# Side-chain changes in a minibinder against a Bdellovibrio chemoreceptor zinc-binding domain

A lone tyrosine, set among alanines, leucines and a methionine, marked the binding site on the chemoreceptor zinc-binding domain-containing protein from Bdellovibrio. Charged and polar residues bordered this largely helical surface, against which a 69-residue minibinder laid two helices. All structures were models, and the effects on binding were predicted by scoring them, not measured.

Target sequence: MKTNDIVLAHAKYKLSLRNFVENGSELQVPDEDLLFWLRDNKRSLSHLPAFQHLEKEHEAFCNYVSAVLTLVDAGQRSQARELIKSEMFVLLSEEIVSSIAVLERAAK

Starting binder sequence: NMSKEEVKEKIEEYLELASNFFLEAIFSKAEILIELGEITPEEALKKLERIPTLAKKEIEKVLERVKNN

Co-folded model of the target and the binder:
Amino acid sequence: MKTNDIVLAHAKYKLSLRNFVENGSELQVPDEDLLFWLRDNKRSLSHLPAFQHLEKEHEAFCNYVSAVLTLVDAGQRSQARELIKSEMFVLLSEEIVSSIAVLERAAK
Amino acid sequence: NMSKEEVKEKIEEYLELASNFFLEAIFSKAEILIELGEITPEEALKKLERIPTLAKKEIEKVLERVKNN
Repeated sequence: MKTNDIVLAHAKYKLSLRNFVENGSELQVPDEDLLFWLRDNKRSLSHLPAFQHLEKEHEAFCNYVSAVLTLVDAGQRSQARELIKSEMFVLLSEEIVSSIAVLERAAK
Repeated sequence: NMSKEEVKEKIEEYLELASNFFLEAIFSKAEILIELGEITPEEALKKLERIPTLAKKEIEKVLERVKNN
């Protein structure tokens, strides 16, 4: 999977998460395409600090999403909505996209 | 069914983990970017000062609302 495809998959996941929080639509847990990509490439790329960095950012994102999902499951949709609209969520997502670009440069 | 207190504890745990992993990643990224010459140490410090504060503020807002509901 190319890096552009991973960025698009991440964006699609965020839309799915928003729809789940707003409307209770079906949601895959969490950011599966990026998760699989990281797992598939770990052996070949894990020697790069940029890859290790992206893994940690993705872990941060997934924990944040777990908080969102816990709130929805507990019936607290308005608080879940606040989390996905927050500057923190935007920062987590933007740093992932930025780090994919850094990794692409580091791996050539 | 989880109680209000159990939900709060679980949310707090997830958000703390998210914050800790994010902060660790931001420091590592700054080091990589400085080594590559893409940012100066001063630019990295400025970003590192602001981002943890914003993250902490947003987490505190959510925890206060869960506490009051």

Each mutant was made from the best design so far and compared with it. Mutations always refer to the binder.

## The middle of the interface and its charged border

A18I reduced predicted binding. The binder's Ala18, in helix 1, had rested against target Ala60, Asn63 and Tyr64, and with isoleucine there the model could not place the binder reliably. The helices probably approached too closely for a branched side chain.

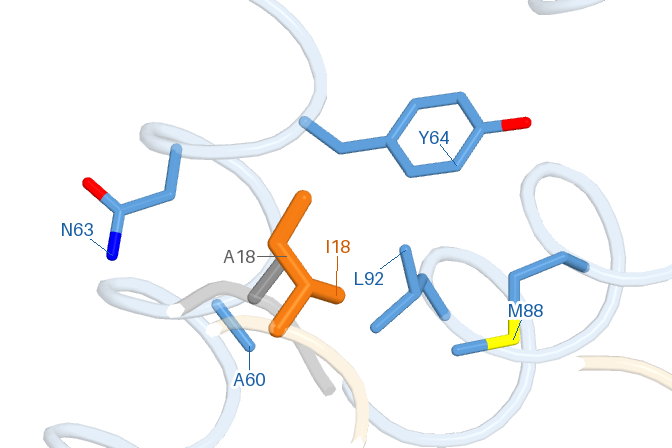
A18I beside target Ala60, Asn63 and Tyr64, with the old side chain gray, the new one orange and target residues blue. Dashes in these pictures mark polar contacts in a single prediction; a bond that most other predictions lack is treated as absent in the text.

The mutant combining A18L, E38K and E58F was also expected to be a weaker binder, and its position was uncertain. Besides enlarging Ala18, it reversed the charge of the binder's loop residue Glu38, which had paired with target Arg105, and put a ring in helix 2 near target Ser86 and Met88. No single mutation could be blamed.

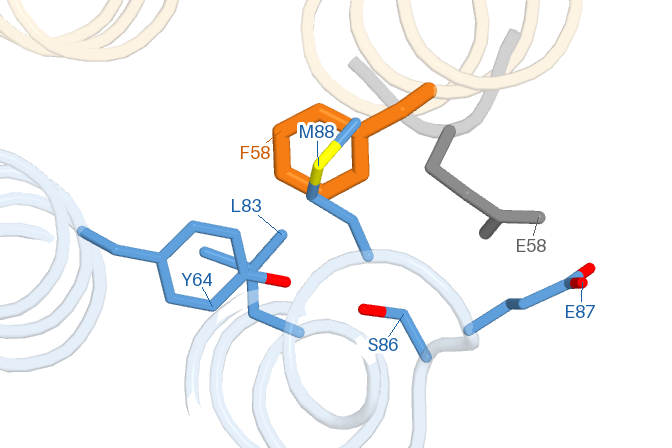
E58F with target Tyr64, Leu83, Ser86, Glu87 and Met88.

With E38D, K47I and A55Q, predicted affinity decreased and no dependable complex emerged. Aspartate shortened the reach toward target Arg105, isoleucine removed the charge that had paired with target Glu95, and glutamine brought a polar group to where alanine had touched target Met88.

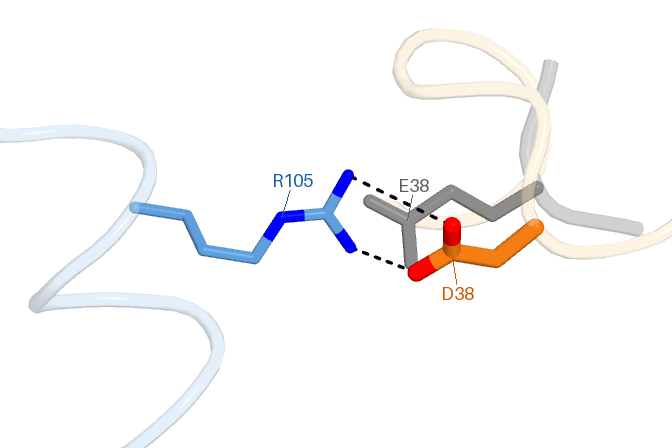
E38D with target Arg105.

Y14W, L17F and A18R together were inferior by the score, leaving the binding mode unresolved. All three enlarged helix 1 side chains that had faced the target between Ala60 and Ala67, so crowding was a plausible cause.

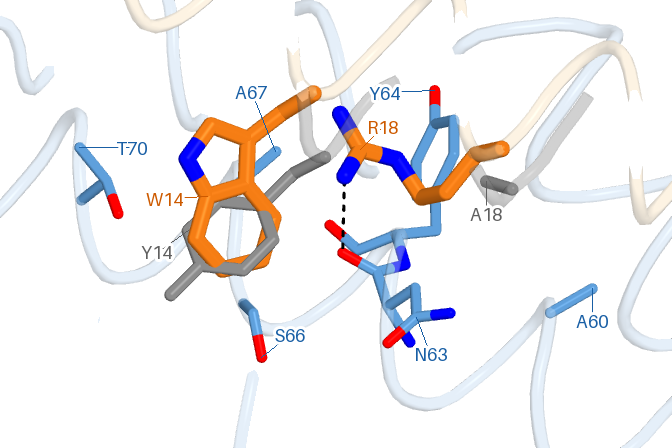
A18R and Y14W along target Ala60, Asn63, Tyr64, Ser66, Ala67 and Thr70.

A mutant carrying A18R, I26G and E58K was less likely to bind, by the model, which found no convincing arrangement. Lysine might have suited nearby target Glu87, but arginine again occupied the close-fitting alanine position, and glycine, a poor helix former, removed the side chain that had touched target Glu95.

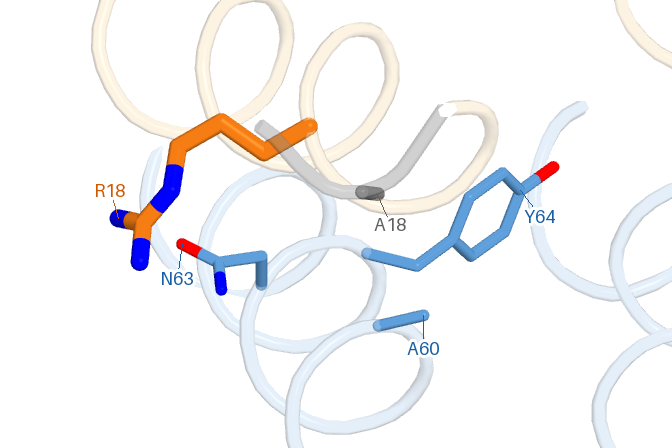
A18R beside target Ala60, Asn63 and Tyr64, with the mutant laid onto the earlier design's pose.

For E24F, K29E and A55E, predicted binding was reduced and the docking was unreliable. The binder's Glu24 had formed a salt bridge with target Lys56, while its Lys29 had paired with Glu95 and hydrogen-bonded to Ser98 and Ser99. The mutations removed one charge, reversed the other and added an acid near target Met88, probably spoiling the chemical match.

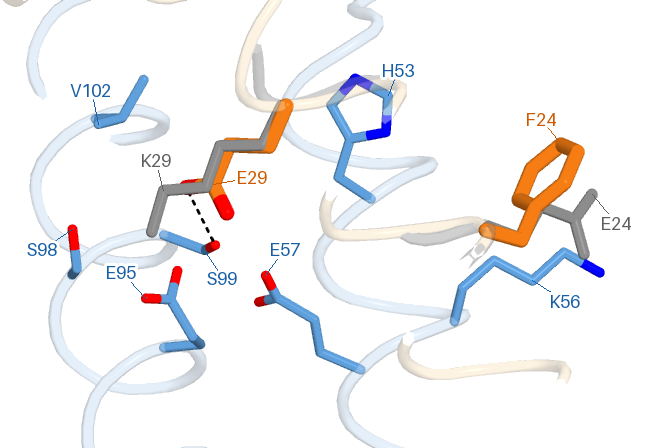
K29E and E24F with target His53, Lys56, Glu57, Glu95, Ser98 and Ser99.

L54R, V66K and N69Q left predicted binding essentially unchanged, and none was retained. The original residues, in helix 2 and the binder's tail, had only grazed the target, and their replacements made no lasting contact.

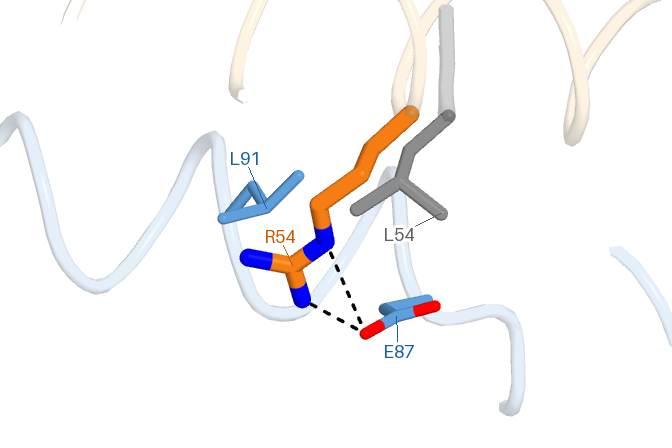
L54R near target Glu87 and Leu91.

Predicted affinity decreased with F21M and K29Y, and the model could not settle on a complex. The binder's Phe21 had covered target Glu59 and Ala60. A flexible methionine may have done so less well, and tyrosine could not supply the charge that Lys29 had offered target Glu95.

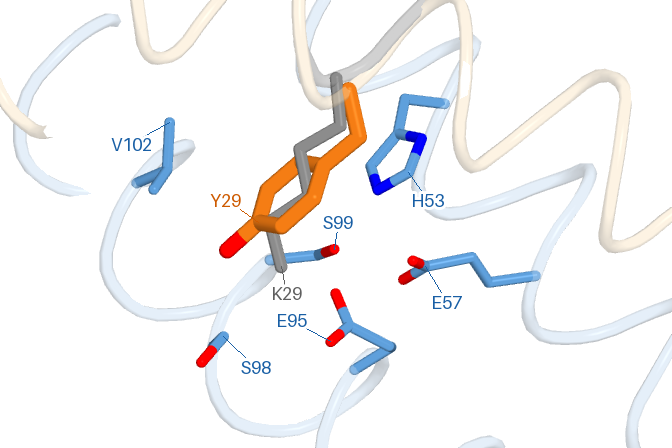
K29Y with target His53, Glu57, Glu95, Ser98 and Ser99.

## The surface around target Tyr64, Ala67 and Met88

Y14Q was about equal by the score and was not adopted. Like the binder's tyrosine, glutamine lay against target Ser66 and Ala67, and it added a hydrogen bond to Thr70. The aromatic ring therefore seemed dispensable.

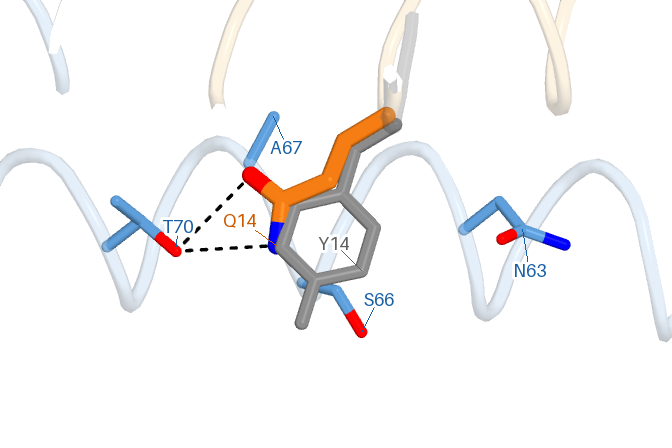
Y14Q with target Asn63, Ser66, Ala67 and Thr70.

L15R was expected to be a weaker binder, with no trustworthy placement. The binder's Leu15 had nestled against target Tyr64 and Ala67, a nonpolar setting where burying a charge would probably be costly.

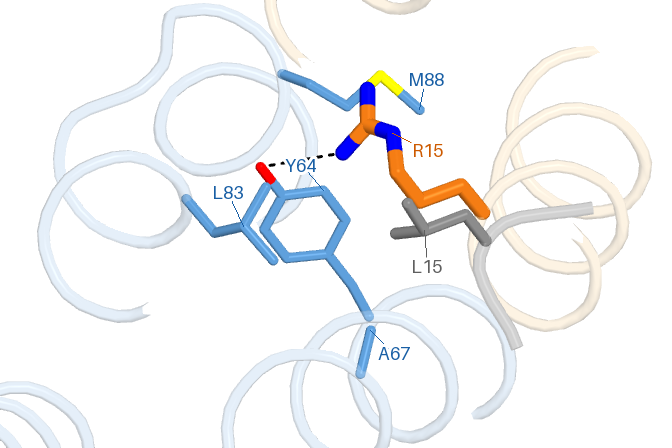
L15R among target Tyr64, Ala67, Leu83 and Met88.

A55W greatly increased predicted affinity and became the best design so far. From helix 2, alanine had reached only target Met88, whereas tryptophan also reached Tyr64, apparently filling spare room with its broad ring system. The gain came despite the loss of the salt bridges from binder Glu38 and Lys47 to target Arg105 and Glu95.

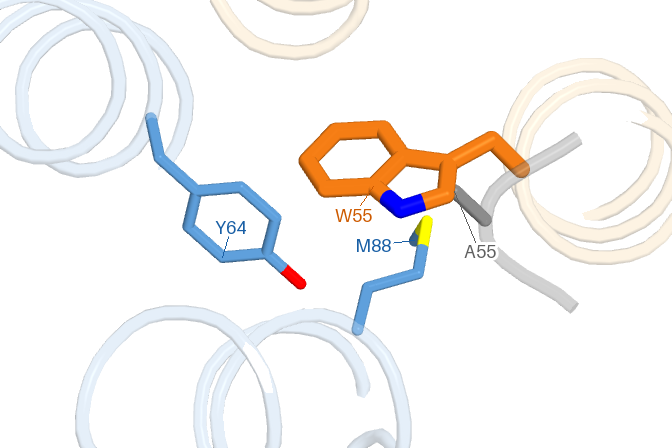
A55W with target Tyr64 and Met88.

Adding Y14L and L54M improved predicted binding again, and both were carried forward. Leucine preserved the contacts with target Ser66 and Ala67, while methionine extended the contact at binder position 54 from target Glu87 to Met88. The binder's Ala25 also met target His53. Fuller coverage of Met88 may have helped, though the two mutations were not separated.

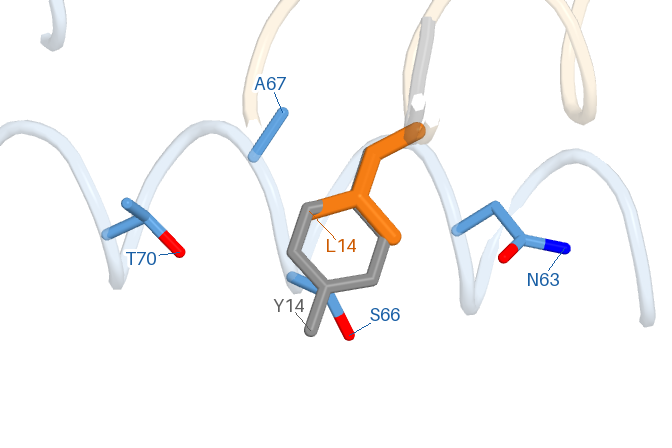
Y14L with target Asn63, Ser66, Ala67 and Thr70.

## The ends of the site and the face of helix 2

The combination of A25H, K29Y and N68M was far less likely to bind, by the model. Histidine touched target Lys56 instead of His53 and Glu57, and the salt bridge from binder Glu24 to Lys56 disappeared. Tyrosine stayed against target His53 but gave up the lysine's salt bridges to Glu57 and Glu95, while binder position 68 remained out of contact. The lost charge pairs were a likely cause.

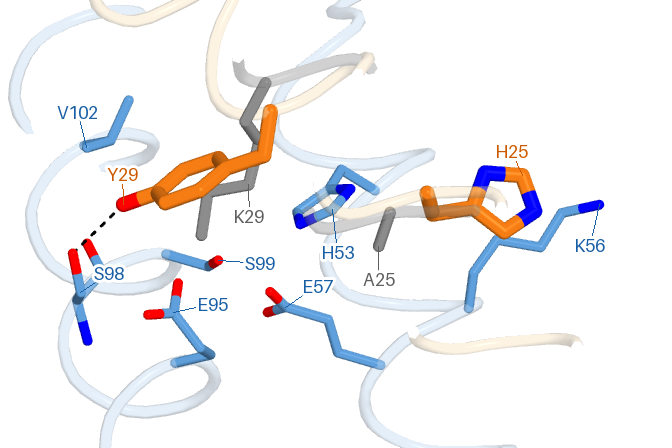
K29Y and A25H with target His53, Lys56, Glu57, Glu95 and Ser99.

L14F, E24I and A25S caused a large decrease in predicted affinity. Phenylalanine kept the leucine's contacts, and serine gained hydrogen bonds to target Glu57 and the His53 backbone. Isoleucine still touched target Lys56 but could not pair with its charge, and binder Arg65 lost its backbone hydrogen bond with target Gln79. The new bonds evidently did not compensate.

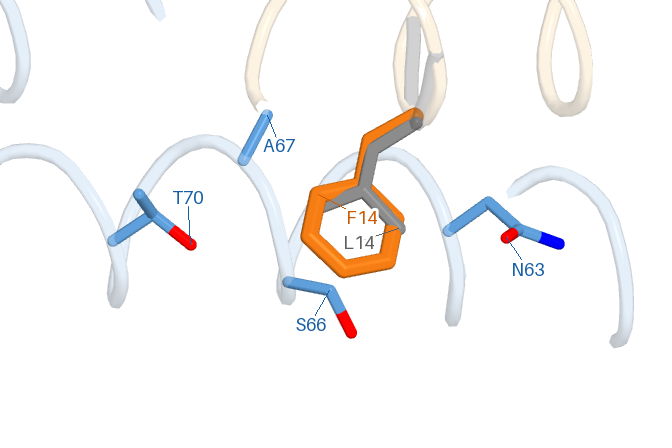
L14F with target Asn63, Ser66, Ala67 and Thr70.

R65W alone was far inferior by the score. At the end of helix 2, tryptophan still lay against target Gln79, but the backbone hydrogen bond was gone, as were contacts from binder Leu15 to target Leu83 and from Ala25 to His53. The bulky ring may have shifted the binder, and it suited a polar edge near target Glu82 less well than arginine.

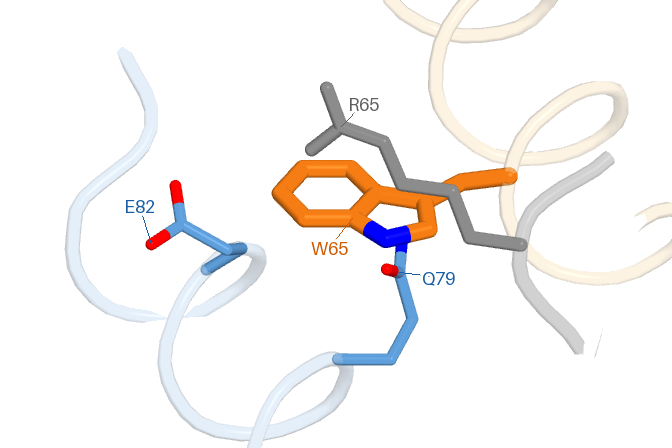
R65W with target Gln79 and Glu82.

With I26K, I32E and E64S, the design was expected to be a stronger binder, and all three were kept. Lysine added a salt bridge to target Glu95, which isoleucine had merely touched. Glutamate hydrogen-bonded to target His53, where isoleucine had rested on Pro49, although binder Ser28 lost its own bond to that histidine. Binder position 64 made no steady contact before or after. Better polar pairing was the probable benefit.

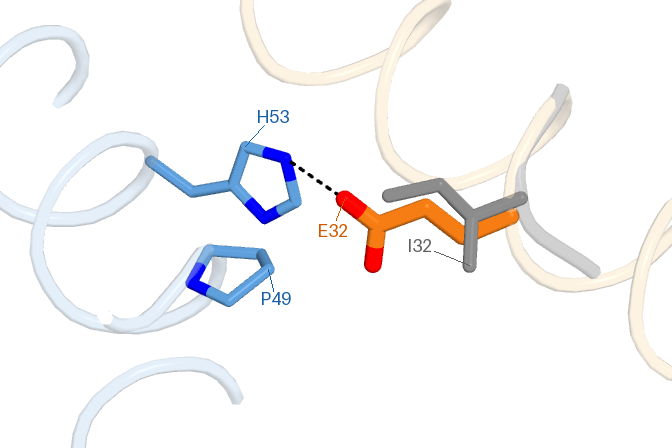
I32E with target Pro49 and His53.

Predicted binding was sharply reduced by A18E, W55Y and R65A, and no reliable complex was obtained. This mutant put a charge at the alanine position facing target Ala60 and Tyr64, shrank the ring against Tyr64 and Met88, and removed the arginine paired with target Glu82. Any of these could have contributed.

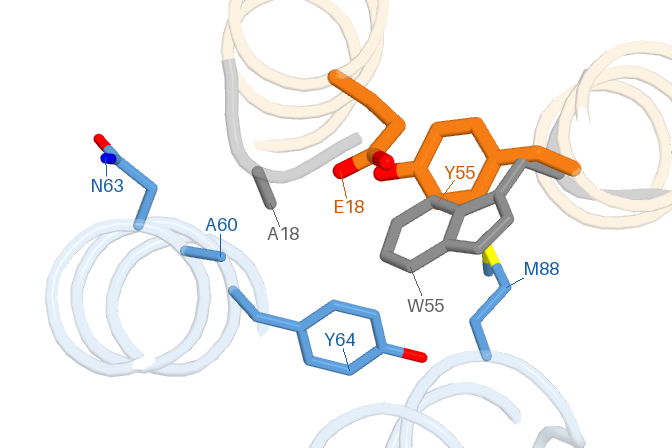
A18E and W55Y with target Ala60, Asn63, Tyr64 and Met88, with the mutant laid onto the earlier design's pose.

E58L, V62I and N69S increased predicted affinity and were retained. The binder's glutamate had touched only target Met88, whereas leucine reached Tyr64, Leu83 and Ser86 as well. Isoleucine added target Glu82 to the valine's contact with Leu83, and the terminal serine made no stable contact. Replacing an acid with a nonpolar side chain on this hydrophobic patch plausibly mattered, but it was not tested alone.

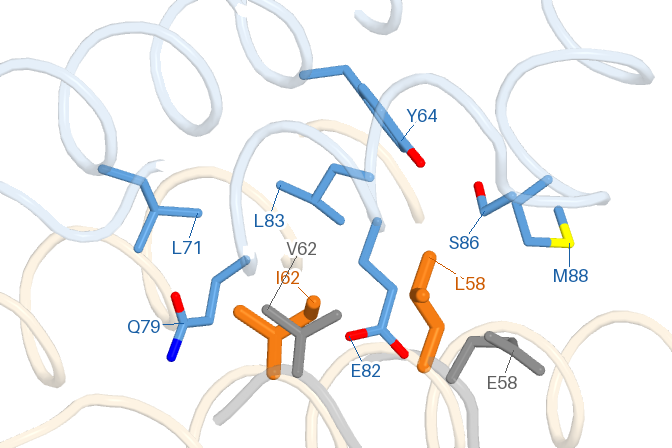
E58L and V62I with target Tyr64, Glu82, Leu83, Ser86 and Met88.

## What the target favored

The best design overall carried Y14L, I26K, I32E, L54M, A55W, E58L, V62I, E64S and N69S. It was expected to be a far stronger binder than the starting design, and its interface was modelled with confidence.

Final binder sequence: NMSKEEVKEKIEELLELASNFFLEAKFSKAEELIELGEITPEEALKKLERIPTMWKKLIEKILSRVKNS

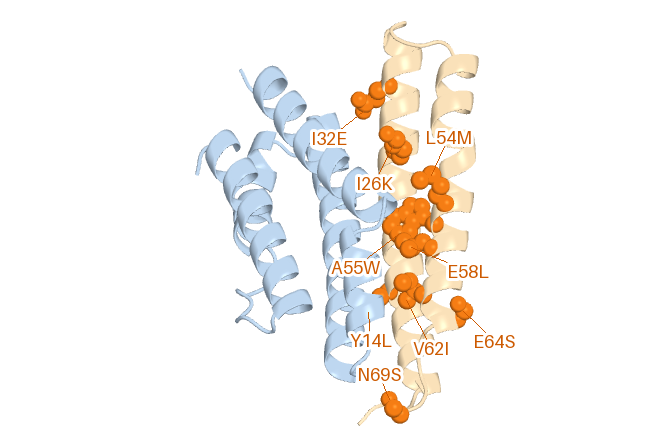
The final complex, with the target pale blue, the binder pale orange and side chains that differ from the start as orange spheres.

The predictions favored a nonpolar core around target Tyr64, Leu83 and Met88. Tryptophan at binder position 55 had the clearest support, and it was surrounded by Leu15, Phe22, Met54, Leu58 and Ile62. Along helix 1, binder Ile11 and Phe21 covered target Ala67 and Ala60, position 14 accepted a non-aromatic residue, and position 18 appeared to need alanine's small size.

At the border, the predictions favored complementary polar side chains: binder Glu24 for target Lys56, Lys26 and Lys29 for Glu95, Glu32 for His53, and Arg65 for Gln79 and Glu82. Apart from position 65, this evidence came from combined mutations. The salt bridges from binder positions 38 and 47 appeared expendable.

The changes to avoid, by the model, were added bulk at binder position 18, a buried charge such as arginine at 15, tryptophan at 65, and probably any loss of the charges at 24 and 29.